# Editing a minibinder against YaeQ

The target was the bacterial protein YaeQ: MAQKATIYKAHINVADMDRHVYLDVPHTVACHPSETHRRLMLRLLAWALNADENLTFTKGMSSTDEPDLWTKSLSDEIELWIDLGLPDEKRIRKASNRAKKVIIFAYGNNAATAWWQQNKSKITQSDNISVIYIDDETLSQLESILARTMQIQLTIESEQAWLTSGETSITITPEWWHR

The starting minibinder had 64 residues: MTKKEKRKLAERILAQEMFKEIANFRKRLMERYGEENKDAIDDIVDLFWDEMRSLKEEILEKLD

Predicted complex (target, then binder):
């Protein structure tokens, strides 16, 4: 049976009072069968927490030369590189060398903790890498709102985020392992 | 075929085929172990995805 990407539409309204960013952006995103629903929802959360009119999802999960999300300058320089998951040392070094700023959204419970212990010394030696951890409960709540068409409101104030979609409300307090 | 052309071909092959293999792996896990094991399957699939990305990069580096 052929495996085809599922197309989701996510209209994301962001009121980020900490960065003074207010955006209302419709997204069309493809979720290939290789991508878990929680990873898809994490892509959307990462976009919303870092909302910028130039922030885009890249073309594919399998790209070795692209992040999961990025912003680029007009001269094609990578301003922000966002990776989801647990990139290895070589990829972390590549991201740090290619982009002005790198943010890693780590998840996966014990696997993420092991990854952090293995990599924290080298990550903290870099001056442009931040690491945020998203716990399993947050990912499970995000997955519960996944629908073919989603209306998402994210409000950020004092480093707390409130996400609403339909009748679901999620409070997200980002856990920075390194900032 | 030049080294540069071989590298580009390898990138296309790896981009297409590894993506398919991850999807096939996930499908087999869901069929064999079922929805009650979804959380464990998702953990395995996400780690597999990270490892396949690392392997793809290593292969491409060796072709440089």
């Amino acid at each position: 049976m052929a495996q085809k990407a599922t197309i989701y539409k996510a209209h994301i309204n962001v009121a980020d009072m900490d960065r003074h960013v207010y955006l209302d952006v419709p997204h069309t995103v493809a979720c290939h069968p290789s991508e878990t629903h929680r990873r898809l929802m994490l892509r959307l959360l990462a976009w919303a927490l870092n909302a910028d009119e130039n922030l885009t999802f890249t073309k594919g999960m399998s790209s070795t030369d692209e992040p999961d999300l990025w912003t680029k300058s007009l001269s094609d320089e990578i301003e922000l590189w966002i990776d989801l998951g647990l990139p290895d040392e070589k990829r972390i070094r590549k991201a740090s060398n290619r982009a002005k700023k790198v943010i890693i959204f780590a998840y996966g419970n014990n696997a993420a903790t092991a990854w952090w212990q293995q990599n924290k010394s080298k990550i903290t030696q870099s001056d442009n890498i931040s690491v945020i951890y998203i716990d399993d409960e947050t990912l499970s709540q995000l997955e519960s709102i996944l629908a073919r068409t989603m209306q998402i409101q994210l409000t950020i104030e004092s480093e707390q985020a409130w996400l609403t979609s339909g009748e679901t409300s999620i409070t997200i307090t980002p856990e920075w392992w390194h900032r | 075929m030049t080294k540069k052309e071989k590298r580009k071909l390898a990138e296309r092959i790896l981009a297409q085929e590894m993506f398919k293999e991850i999807a096939n792996f996930r499908k087999r896990l869901m069929e064999r172990y079922g929805e009650e094991n979804k959380d464990a399957i998702d953990d395995i699939v996400d780690l597999f995805w990270d490892e396949m990305r690392s392997l793809k990069e290593e292969i491409l580096e060796k072709l440089d």

All structures here are predictions, and the verdicts on binding were computed from them rather than measured.

Round 1. The swaps E11W, A23P and D46W were strongly disfavored by the calculation, and the starting design stayed. The variant could not be placed reliably on the target. Originally, binder A23 had rested on target P33 and S34, while binder D46 hydrogen-bonded to target T36 and Y107 and paired with R38. Proline tends to break a helix, and tryptophan cannot replace a carboxylate, so either could have been responsible, although E11W cannot be cleared.

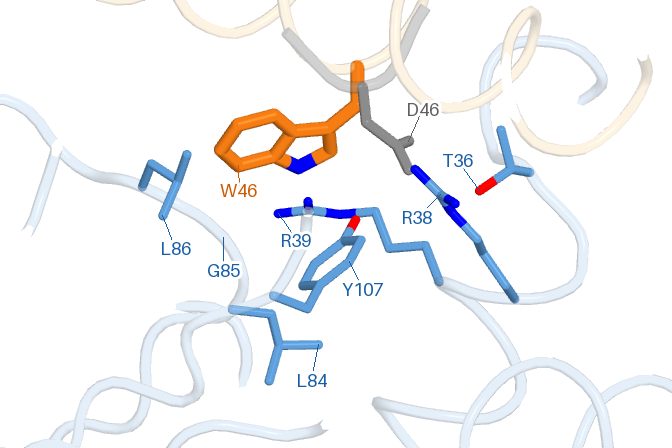
D46W, with the variant laid onto the earlier pose, showing the old side chain in gray, the new in orange and target residues including T36, R38 and Y107 in blue. Throughout, dashed lines are the polar contacts of just the one model drawn; the text goes by what most predictions agree on, which may be fewer bonds.

Round 2. With A15N and W49I, the design came out far behind in the prediction. On the binder's first helix, N15 gained a hydrogen bond to the backbone of target S62. On the second, W49 had lain against target R39 and M61, but isoleucine reached only M61. Binder R26 also lost its bond to the target P33 backbone. Removing the broad ring beside the arginine may have cost more than the asparagine supplied.

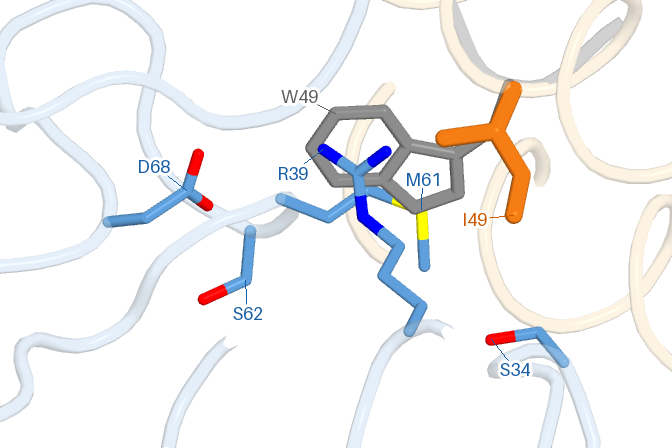
W49I beside target R39 and M61.

Round 3. A15L and K56Y gave a poorer predicted binder. Where alanine had only grazed target S62, L15 spread along the target loop from M61 to T64. However, Y56 gave up the lysine's contact with target T64, binder W49 left target M61, and binder R26 again lost its backbone bond. The extra packing seems to have come at the expense of the fit elsewhere.

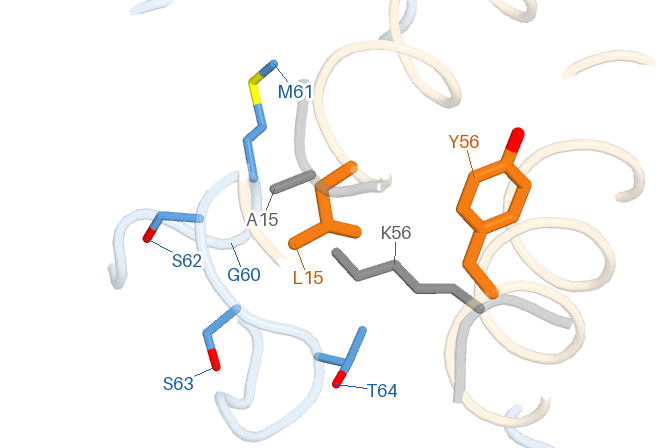
A15L and K56Y along target residues G60 to T64.

Round 4. F19H and E36K were favored by the calculation, and both were carried forward. Binder H19 kept the phenylalanine's packing against target H32 and M61 and added a hydrogen bond to S34. Position 36, in the binder's loop, had no lasting target contact either way. That makes histidine, a ring able both to pack and to hydrogen-bond, the likelier contributor, though it was never tested alone.

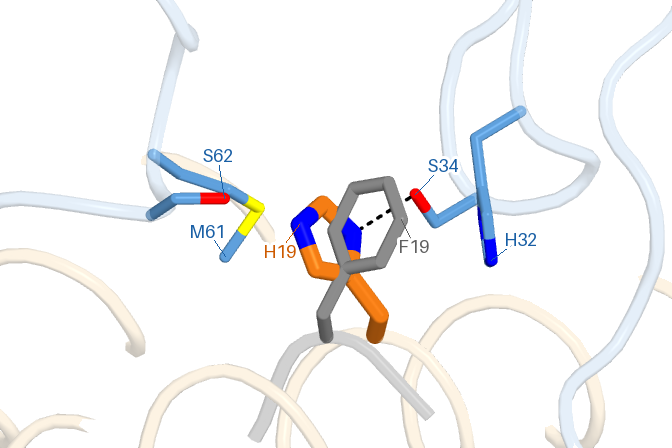
F19H among target H32, S34 and M61.

Round 5. Adding M18A and K56I raised computed binding, making this the best design so far. Alanine gave up the methionine's contact with target M61. Isoleucine stayed on target T64 but lacked the lysine's hydrogen bond to the M61 backbone. A salt bridge formed between binder R7 and target D65, while one between binder D50 and target R39 disappeared. These contacts do not readily explain the gain.

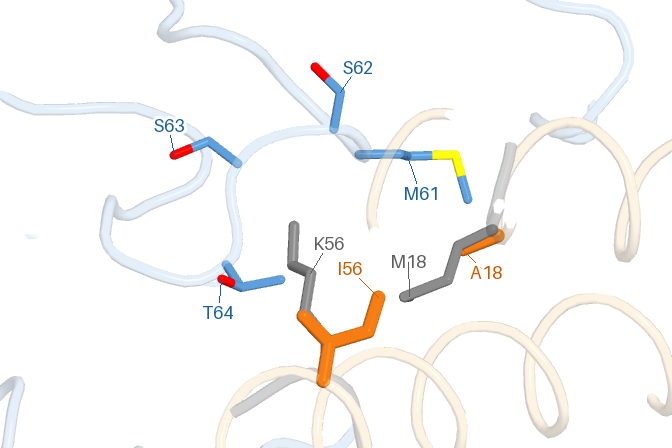
K56I and M18A near target M61 and T64.

Round 6. V45F, R53F and I56Y were predicted to destabilize the complex severely and were discarded. The old side chains, all on the second helix, had packed against target T36, R91 and T64, respectively. The variant had no dependable docked position. Three new rings may have overcrowded this face, and R53F also removed a charge that had paired with target D68 and D83 in the starting design.

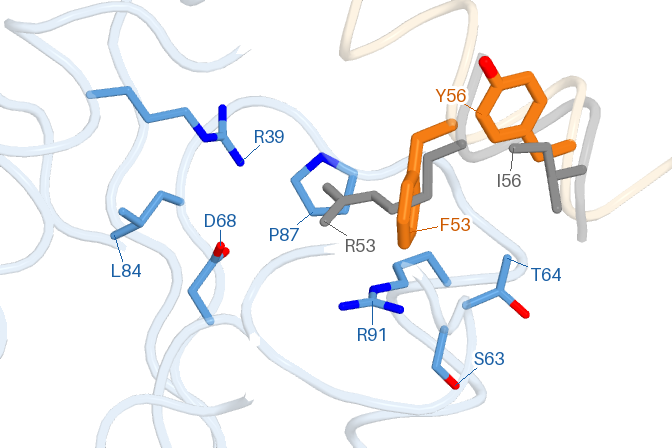
R53F and I56Y with target T64, D68 and R91.

Round 7. Computed binding went down with K20A, I22V and R26H. Binder position 20 merely brushed target Q3 before and after, and V22 kept target S34 while adding M61. Binder R26 had bonded to the backbones of target P33 and E35; histidine kept the P33 bond and leaned on T36. Elsewhere, binder R7 lost its salt bridge and binder D42 its backbone hydrogen bond with target R38. No single swap could be blamed.

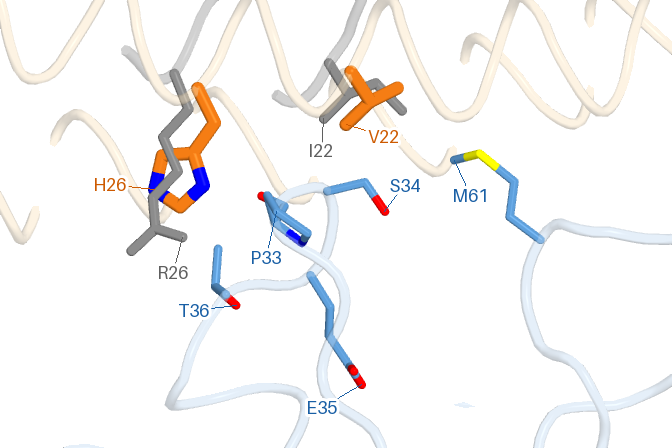
R26H and I22V beside target P33, S34, T36 and M61.

Round 8. F25L, W49Y and I56M came out ahead in the prediction, and all three joined the best design so far. Binder Y49 retained the packing on target R39 and M61, consistent with a need for an aromatic ring there. The longer, flexible M56 reached target M61 as well as T64, while position 25 remained off the interface. Binder A18 now touched target M61, binder H19 bonded to target S62, and binder D50 regained target R39. A closer fit around the target's methionine plausibly helped.

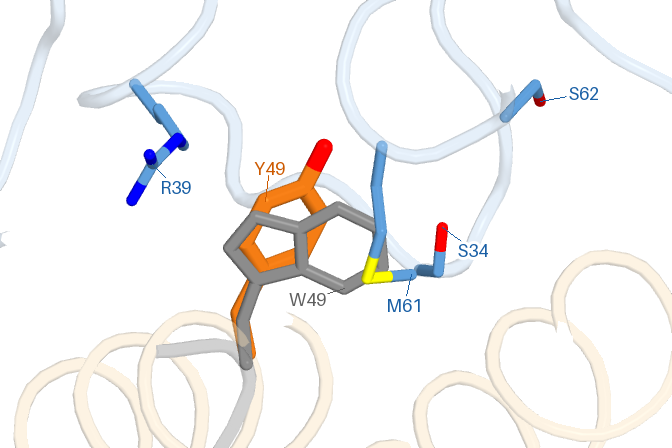
W49Y next to target R39 and M61.

Round 9. E11M, A18L and E61R made a much poorer predicted binder. Binder E11 had by now been hydrogen-bonding to the side chain and backbone of target T64, and A18 had rested on target M61; neither replacement held a contact. E61R turned a salt bridge with target K90 into a meeting of positive charges. Binder H19 also lost target H32 and S62, so several losses may have added up.

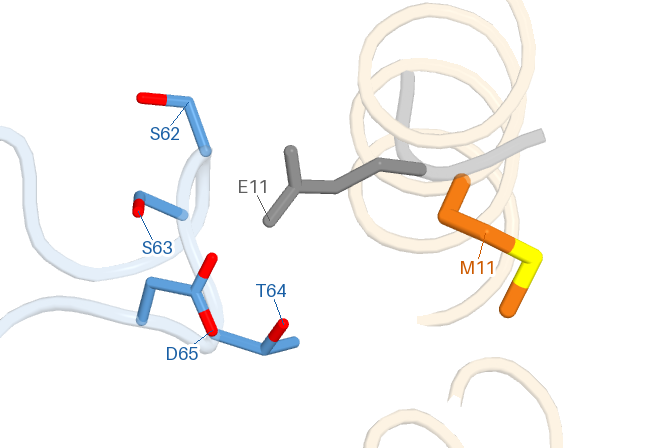
E11M near target T64 and D65.

Round 10. A23S, L47M and S54H left computed binding about the same and were not kept. Binder S23 stayed on target P33 and added a bond to the S34 backbone. Binder M47 covered target A111 as leucine had. Binder H54 traded the serine's hydrogen bond to target D88 for one to its backbone, and packed against P87 and D88. The added contacts brought no net predicted benefit.

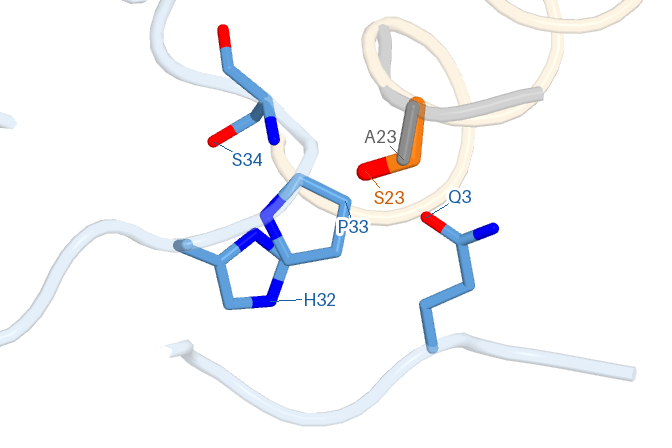
A23S beside target P33 and S34.

Round 11. The calculation heavily disfavored I22E and D43E, and no trustworthy arrangement of the complex emerged. Binder I22 had packed against target S34 and M61, so glutamate probably put a charge where a nonpolar surface was needed. Binder D43 had formed a salt bridge with target R38. Lengthening it looked the milder change, but its effect was not isolated.

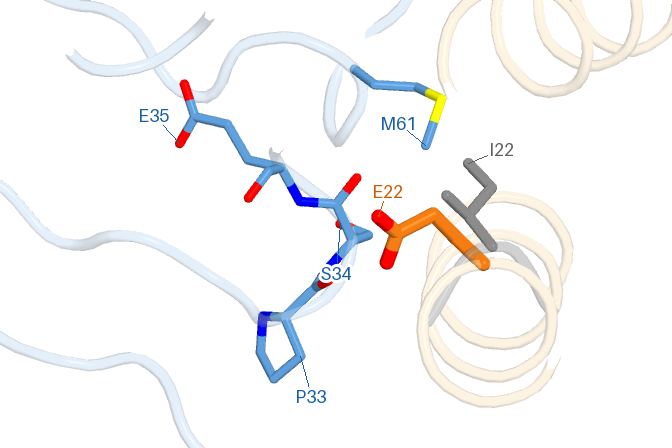
I22E, with the variant laid onto the earlier pose, near target S34 and M61.

Round 12. With K38R and V45A, the prediction was roughly level, and the round 8 design stayed. Arginine preserved the lysine's salt bridge to target E143. Alanine gave up most of the valine's contact with target T36, but binder R26 now packed there and bonded to the target E35 backbone, perhaps compensating.

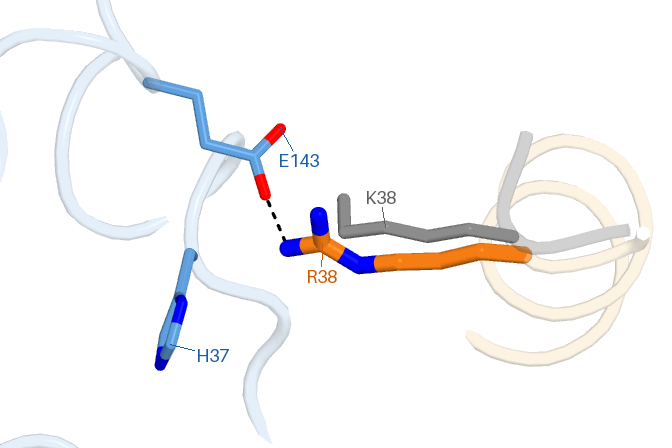
K38R with target H37 and E143.

Round 13. A15G and K38N fell behind the best design so far in the prediction. Glycine lost the alanine's packing on target S62, asparagine lost the salt bridge to target E143, and binder A18, H19 and R53 all came off target M61, although binder M52 met it. Since arginine had been tolerated at binder position 38, the missing charge was a reasonable suspect, as was glycine's tendency to loosen a helix.

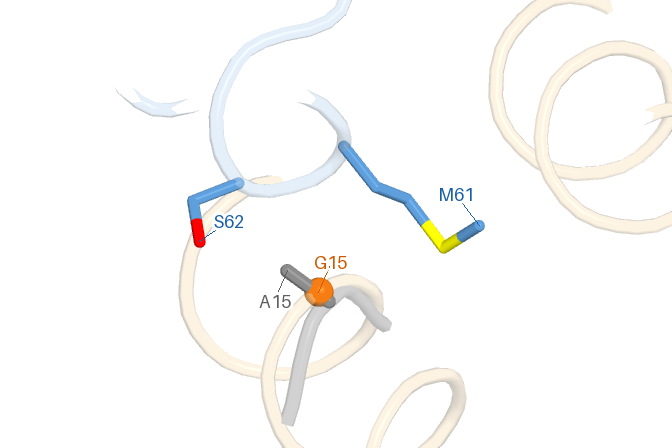
A15G next to target M61 and S62.

Round 14. E11D, D43L and V45I were predicted to destabilize the complex. Binder D11 kept the bonds to target T64 and added one to S63, and I45 sat on target T36 as valine had. Binder L43 touched target G108 but could no longer pair with R38, and binder D42 and D46 each lost an interaction with that arginine too. Disruption of this acidic cluster seemed the likeliest cause.

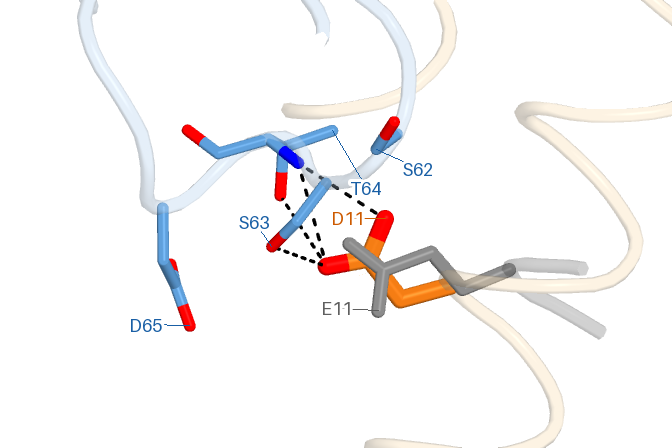
E11D beside target S63, T64 and D65.

Round 15. I22V, L47Q and L60F lowered computed binding. The shorter V22 held target S34 but lost M61, and F60 lost the leucine's contact with target T64. Binder Q47 still lay against target A111, though it offered a polar side chain to a methyl group. Poorer nonpolar packing may account for the result, without singling out one swap.

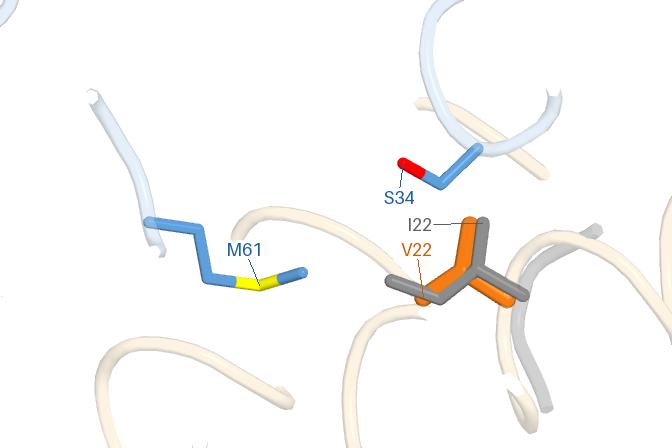
I22V with target S34 and M61.

Round 16. R26N and E57D made little difference to predicted binding and were not adopted. Asparagine kept the arginine's bond to the target P33 backbone, suggesting that this role needed no charge. Binder D57 retained the salt bridge to target K94 and gained a hydrogen bond to T64, but lost R91 and sat near the like-charged D65. Those changes may have roughly cancelled.

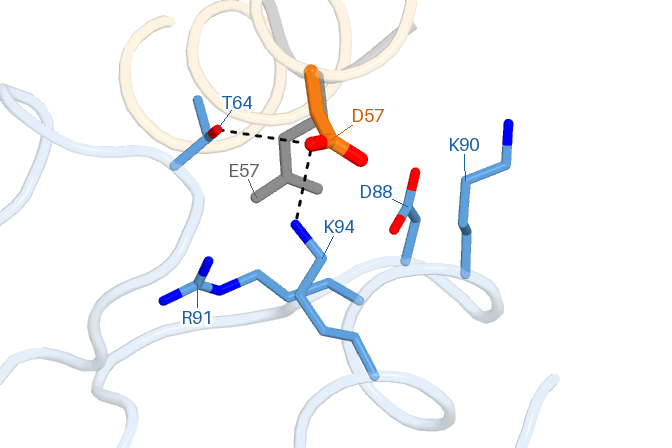
E57D among target T64, R91 and K94.

The best design overall came from round 8 and was a far better predicted binder than the start. It carried F19H, E36K, M18A, F25L, W49Y and K56M, the last by way of isoleucine.

Its sequence was: MTKKEKRKLAERILAQEAHKEIANLRKRLMERYGEKNKDAIDDIVDLFYDEMRSLMEEILEKLD

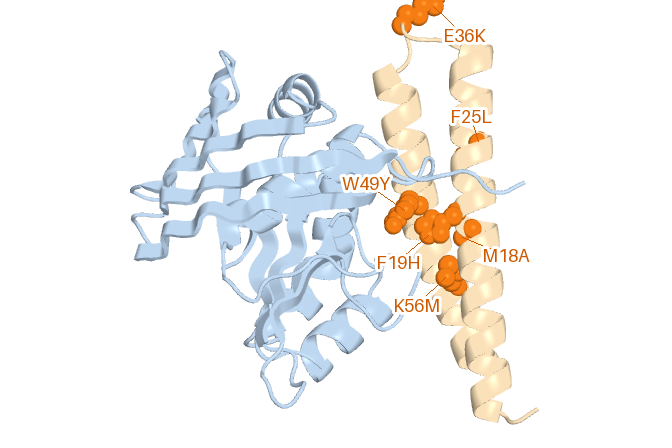
The final complex, with the target in pale blue, the binder in pale orange and side chains that differ from the start as orange spheres.

Against YaeQ, the predictions favored a binder that surrounded target M61 and the neighboring loops with well-fitted side chains: histidine at binder position 19, isoleucine at 22, an aromatic ring at 49, methionine at 56 and alanines at 15 and 18. Binder E11 and L60 engaged target T64, and a hydrogen-bond donor at 26 met the target P33 backbone.

Along the second helix, the favored designs matched the target's charges. They had a basic residue at 38 for target E143, acids at 43 and 46 for target R38 and at 50 for target R39, arginine at 53 for target D68 and D83, and acids at 57 and 61 for target K94 and K90.

The predictions went against variants that removed or reversed such charges, put proline or glycine in the first helix, enlarged position 15, shortened or charged position 22, took the ring from 49 or placed tyrosine at 56. Because the swaps always came in groups, each of these preferences remains an inference.